# Substitutions in a minibinder against acylphosphatase

Target, acylphosphatase: MTMKIRAIVTVKGLVQGVAFRHHTVLQGNQLRVTGWVKNLPNGDVQGCFEGDETDVQALVEWCHHGPSRARVDRVIVERKSFRGEFDTFDVRY

Starting minibinder: EVVYVYHRRNAVRLGRILRRNPGARRYVASGRDRARQESRLRSLLRRHGFSREEASEVVLVFAHSSVRGFFRSARRAGEEDARRRR

Folding the sequences together gives this model.
């Protein structure tokens, strides 16, 4: 039984202005994850990831480090019920 | 609702343990199931100075990670930290 999940991920650190969102979209598409990623006014990056549990897990693991210019200090991961809400992975503003 | 919190500083600390103790990953990964692997990881962390609470936080991250991904992430965090200290 393939388990689909939804994760809300908050990435804290030096994570804006370093192409974090761009690289998250690239990674998400490679992993067949759908959802979104956006900058928050407080300096965090937040994403909503939906897909197979292993694929979402791999994307979250990538977020522990981010792109080379980023410094990720913490990643807060929340699991929610899968909704099938997205068919793409996009930047939101 | 929060499943876990990844803390970079704990990953760096684990990365140092792994670098200084070449058999540590094998000790953890050779547990016959995930429950055994988690118990071995907790024991390793506690022996190397993690508090009970810190060890539980790290084990929770492990529980939501692939074995390979978890150890790769810790190794990378330790390497990145060493590079920044130069």
């Amino acid at each position: 039984m393939t388990m689909k999940i939804r994760a809300i991920v908050t990435v804290k650190g030096l994570v804006q202005g370093v192409a974090f969102r761009h690289h998250t979209v690239l990674q998400g598409n490679q992993l067949r994850v759908t959802g979104w990623v956006k900058n928050l006014p407080n300096g965090d990056v937040q994403g909503c990831f939906e897909g197979d549990e292993t694929d979402v897990q791999a994307l979250v693991e990538w977020c522990h480090h981010g792109p080379s210019r980023a410094r990720v200090d913490r990643v807060i991961v929340e699991r929610k019920s899968f909704r099938g809400e997205f068919d793409t992975f996009d930047v939101r503003y | 609702e929060v499943v876990y919190v990844y803390h970079r500083r704990n990953a760096v600390r684990l990365g140092r343990i792994l670098r200084r103790n070449p058999g540590a990953r094998r000790y953890v990964a050779s547990g016959r199931d995930r429950a055994r692997q988690e118990s071995r990881l907790r024991s390793l962390l506690r022996r190397h100075g993690f508090s009970r609470e810190e060890a539980s936080e790290v084990v929770l991250v492990f529980a939501h990670s692939s074995v390979r991904g978890f150890f790769r992430s810790a190794r990378r965090a330790g390497e990145e930290d060493a590079r920044r200290r130069r």

Nothing here was measured; the structures and the effects on binding were all computed predictions.

## Candidate 1: Y6T and S65Q

Under Y6T and S65Q, predicted binding was far worse than for the starting design. Binder Y6, in the first strand, had rested against target H64 and V75 and shared a backbone hydrogen bond with V75. Binder S65, in a loop, had only grazed target Q57 and E61.

The variant could not be placed reliably on the target. Threonine covers much less surface than tyrosine, so lost packing was plausible, but either substitution could have been responsible.

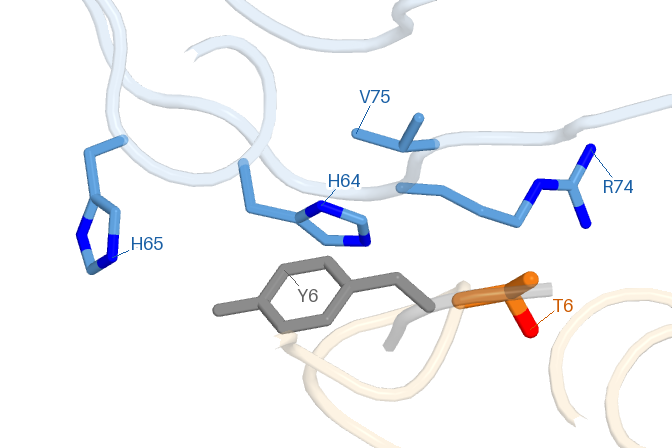
Y6T beside target H64, H65, R74 and V75, with the old side chain in gray, the new one in orange and target residues in blue. The close-ups each come from a single predicted structure, whose polar contacts are dashed; only those that persist from model to model count as bonds in the text.

## Candidate 2: Y6D and S66Y

Y6D with S66Y appeared highly detrimental to predicted binding, and no dependable complex emerged. Aspartate put a short, charged side chain where the binder's ring had covered target H64 and V75. Binder S66, whose backbone had hydrogen-bonded to target E61, became much bulkier. Burying a charge and crowding the loop were both possible costs.

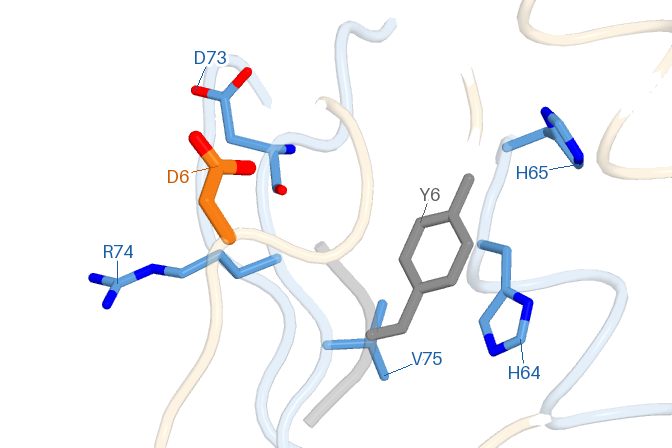
Y6D laid onto the earlier design's pose, with target H64, H65, D73, R74 and V75.

## Candidate 3: Y4R and S65T

Assessed for binding, the Y4R and S65T variant was predicted to bind far less strongly than the running best. Binder Y4, in the first strand, had met target V77 through both packing and a backbone hydrogen bond. Arginine brought a charge toward that nonpolar residue, while threonine added a branch to the binder's loop. With no trustworthy bound structure, the two effects could not be separated.

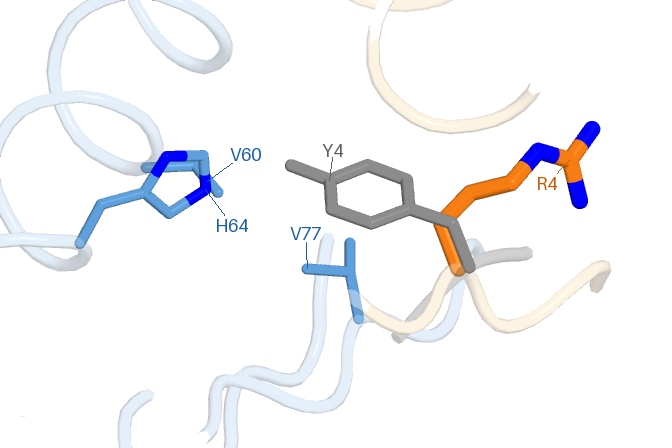
Y4R laid onto the earlier design's pose, with target V60, H64 and V77.

## Candidate 4: R8P and S65D

When R8P and S65D were introduced into the running best, predicted binding declined sharply. Binder R8, in the first helix, had lain against target V72 and D73 and made a backbone hydrogen bond with D73. Proline lacks an amide hydrogen and restricts the backbone, so it might have disturbed that pairing. However, the variant's placement was uncertain, and the new aspartate in the loop was also a suspect.

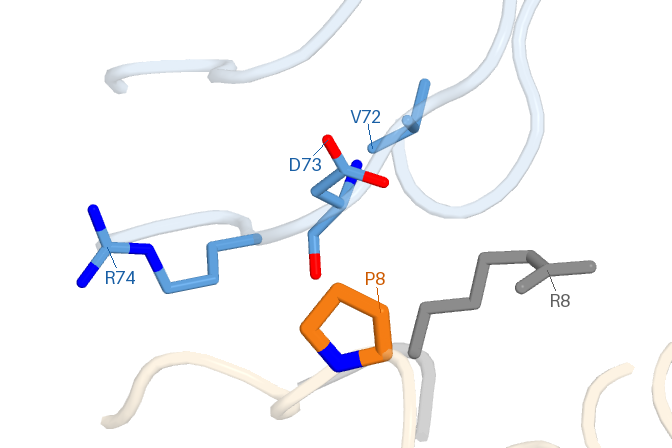
R8P laid onto the earlier design's pose, with target V72, D73 and R74.

## Candidate 5: S65D

Following S65D alone, the binder was expected to bind far less tightly, again without a reliable bound arrangement. This substitution was therefore enough to account for candidate 4, leaving the effect of proline unknown.

The faint contacts of binder S65 with target Q57 and E61 did not explain so large a loss. The loop may have had little tolerance for anything bigger than serine, and aspartate could also have been repelled by target E61. The starting design remained the running best.

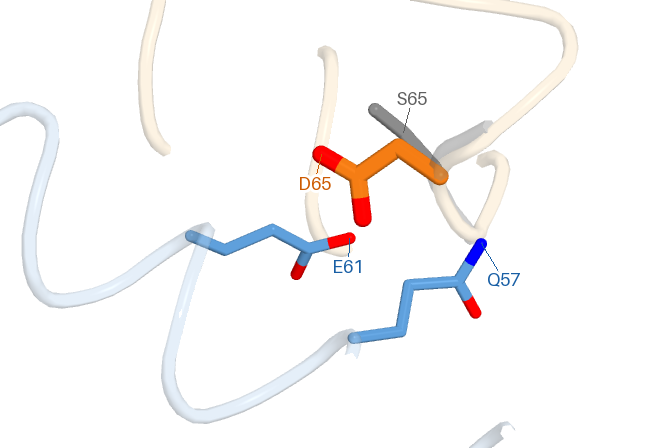
S65D laid onto the earlier design's pose, with target Q57 and E61.

## Candidate 6: R25E and S73T

The R25E and S73T variant's predicted grip on the target was tighter than before, and it became the running best. Binder position 25, in the second helix, had no lasting target contact as either residue. Binder S73, in the fifth helix, had packed against and hydrogen-bonded to target H65, whereas T73 only brushed target E61 and H64.

Meanwhile, binder R76 gained a hydrogen bond to target H65. The helix may have settled differently, but this exchange of contacts did not clearly explain the gain, and neither substitution could be credited alone.

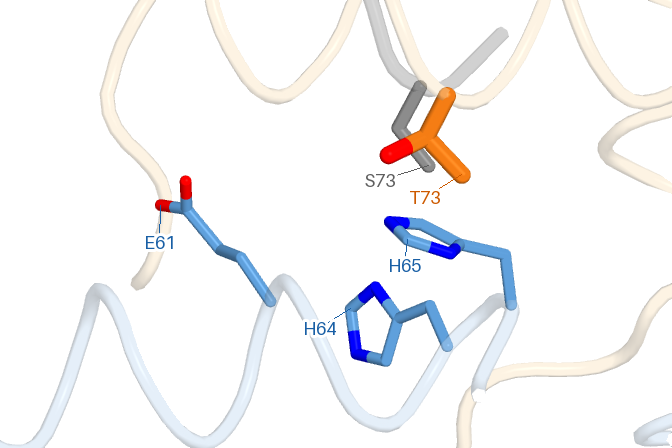
S73T with target E61, H64 and H65.

## Candidate 7: H7D

Under H7D, predicted binding was better, and the substitution was carried forward with R25E and S73T. Binder H7, in the first strand, had leaned on target R74, while D7 made only light contact with target D73 and R74. A negative charge near that arginine was plausibly favorable.

The interface also adjusted elsewhere. Binder V2 gave up packing against target I76 and gained a backbone hydrogen bond with target R79. Binder V3 lost its backbone bond to target V77 and its packing against R79. The backbone of binder H64 bonded to target Q57, and binder T73 settled against target H64. The benefit may have come partly from these shifts.

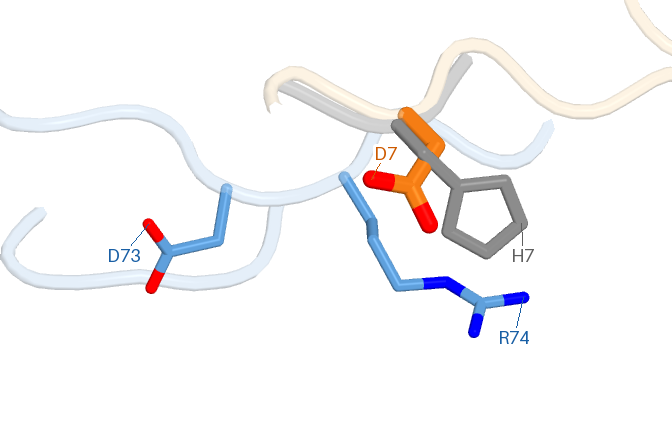
H7D with target D73 and R74.

## Candidate 8: R8L and R76E

R8L with R76E appeared severely detrimental to modelled binding, leaving no credible complex. Binder R8 had sat close to the like charge of target R71, so leucine might have relieved some repulsion, but that arginine had also contacted target V72 and D73. Binder R76 had both packed against and hydrogen-bonded to target H65, which a shorter, oppositely charged glutamate might not have managed. Either change could have caused the loss.

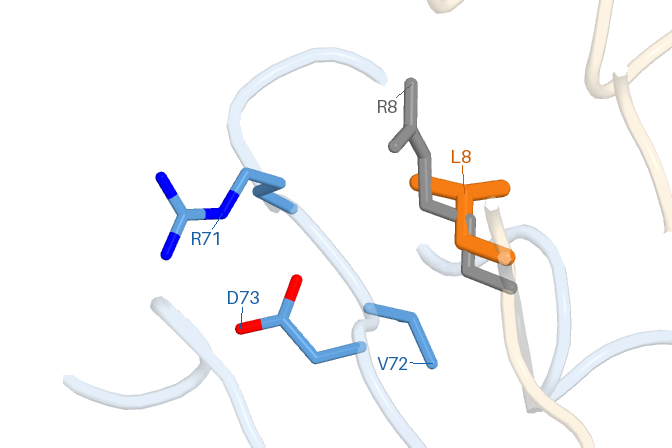
R8L with target R71, V72 and D73.

## Candidate 9: Y6N

The Y6N variant was predicted to bind much less strongly than the running best. Binder N6 kept the backbone bond with target V75, still touched target H64 and even added a hydrogen bond to it. It no longer packed against V75, however. Binder R8 also lost its packing against target V72, while binder V5 picked up target R74.

This candidate isolated binder position 6. The likely lesson was that tyrosine's large ring spanned both the target's histidine and its valine, and an extra polar bond could not replace that coverage.

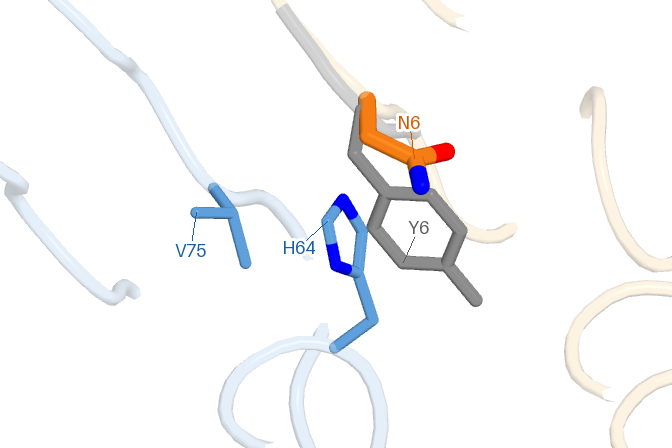
Y6N with target H64 and V75.

## Candidate 10: E1Y and Y6S

When E1Y and Y6S entered the running best, computed binding fell steeply. At the binder's N terminus, E1 had touched target K80, and Y1 reached both E78 and K80. Binder S6 behaved like the asparagine, hydrogen-bonding to target H64 and keeping the backbone pairing while losing the packing against target V75. That repeated pattern pointed toward Y6S, although E1Y was not tested separately.

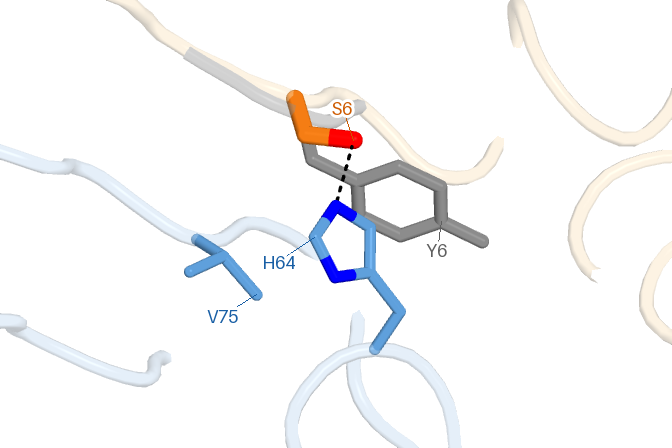
Y6S with target H64 and V75.

## Candidate 11: V2I

Following V2I, the binder was expected to bind about as tightly as the running best, and the substitution was not kept. Both residues at this first-strand position made the same backbone hydrogen bond with target R79, which presumably had little use for an extra side-chain carbon. Binder S65 gained packing against target E61, without evident benefit.

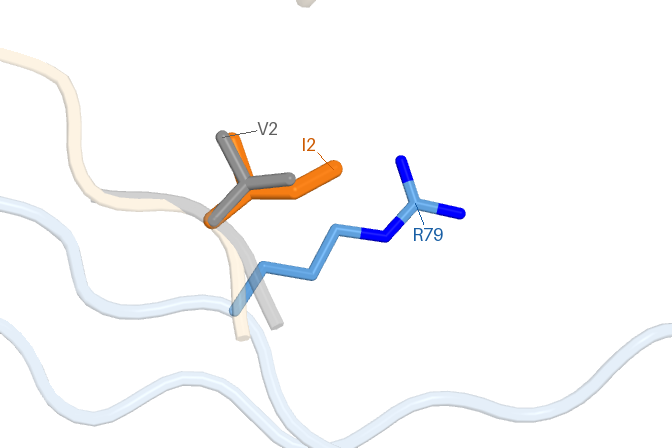
V2I with target R79.

## Candidate 12: Y6H and R76S

The Y6H and R76S variant's modelled grip was far looser than before. Binder H6 retained contact with target H64 and the backbone bond to V75, but its smaller, more polar ring did not pack against that valine. Binder S76 scarcely reached target H65, where arginine had supplied packing and a hydrogen bond. Two parts of the interface thinned at once, and both may have mattered.

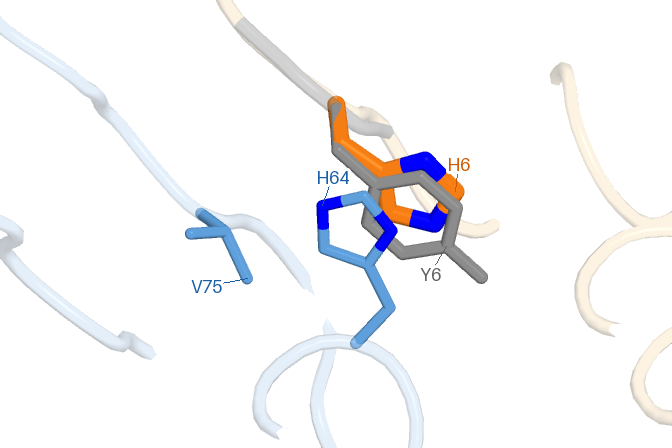
Y6H with target H64 and V75.

## Candidate 13: Y4I and A74V

Under Y4I and A74V, predicted binding was far worse. Binder I4 lay against target R74 instead of pairing with target V77 as Y4 had. Binder V3 now made the backbone bond to V77, binder V5 left target I76 and bonded to V75, and binder V2 lost its bond to target R79.

These changes suggested that the strand had slipped in register, so that its residues faced different partners. Binder position 74, in the fifth helix, had no stable target contact before or after, but the bulkier valine could have acted through the binder's own fold.

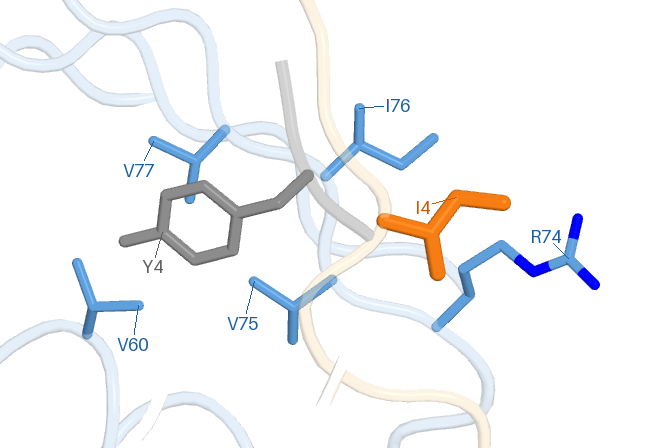
Y4I with target V60, R74, V75, I76 and V77.

## Candidate 14: Y6Q and R76M

Y6Q with R76M appeared strongly detrimental to predicted binding, and the binder found no convincing position on the target. Glutamine lacked the flat ring that had covered target H64 and V75. Methionine kept some of arginine's length but not the polar end suited to hydrogen bonding with target H65. Both were reasonable explanations, and neither was isolated.

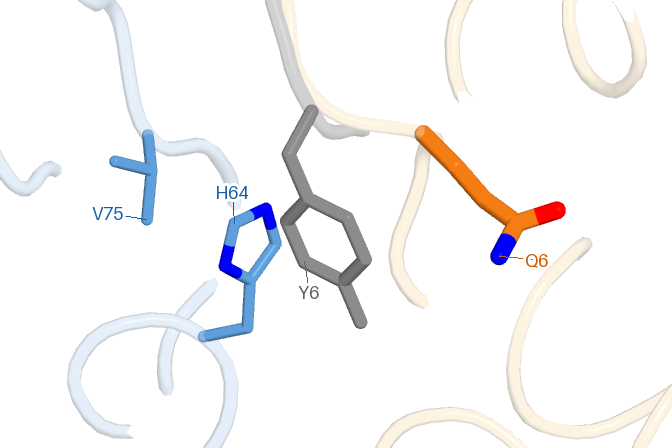
Y6Q with target H64 and V75.

## Candidate 15: Y4L and S65D

The Y4L and S65D variant was computed to bind far less strongly than the running best. Binder position 4 moved from target V77 to R74, with the same altered strand pairing as in candidate 13. Binder D65 lost the serine's slight contact with target Q57. Since S65D had already been damaging alone, the loss could not be pinned on leucine.

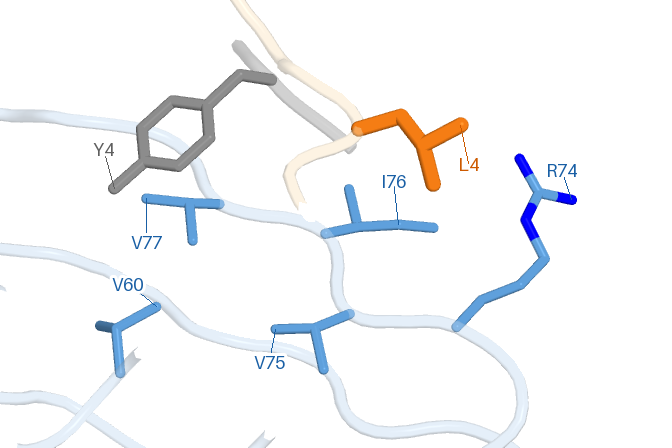
Y4L with target V60, R74, V75, I76 and V77.

## Candidate 16: Y4I and D81E

When Y4I and D81E were introduced into the running best, predicted binding improved, and both were kept. This time binder I4 preserved the backbone bond and packing with target V77, a sensible fit for a nonpolar, strand-favoring residue. Binder position 81, in the fifth helix, made no persistent target contact as either acid.

Binder V3 lost its packing against target E78, as did binder R8 against target V72, so the contacts did not explain the gain. The contrast with candidate 13 showed that the outcome with Y4I depended on its companion substitution, even one without a steady target contact.

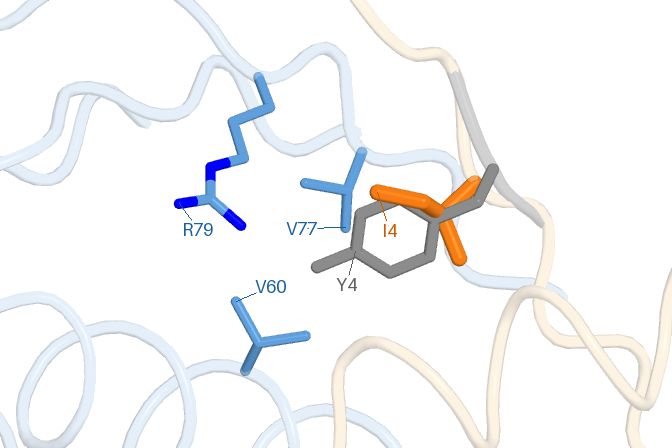
Y4I with target V60, V77 and R79.

## The overall best design

The best design carried Y4I, H7D, R25E, S73T and D81E. It was predicted to bind far better than the start, with a confidently modelled interface.

Final sequence: EVVIVYDRRNAVRLGRILRRNPGAERYVASGRDRARQESRLRSLLRRHGFSREEASEVVLVFAHSSVRGFFRTARRAGEEEARRRR

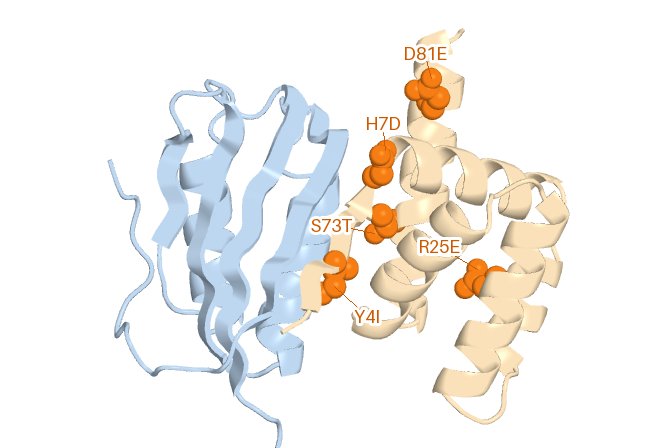
The whole final complex, with the target in pale blue, the binder in pale orange and side chains that differ from the start as orange spheres.

## What this target wanted from a binder

The predictions favored a binder strand paired in register with the target's strand, with backbone bonds from binder positions 2, 4, 6 and 8 to target R79, V77, V75 and D73, respectively. Binder position 6 called for tyrosine, covering target H64 and V75. Position 4 accepted tyrosine or, in a suitable background, isoleucine against target V77, and position 2 took valine or isoleucine. Aspartate was preferred over histidine at binder position 7, where it formed a salt bridge with target R74 in the final model.

Beside the strand, the favored design placed binder T73 against target H64 and the long, hydrogen-bonding binder R76 against target H65. It also retained binder R8, although neither arginine was ever changed alone.

The predictions argued most clearly against a smaller polar residue at binder position 6 and aspartate at binder position 65, where serine remained the safest choice. They also disfavored combinations that shifted the strand's register.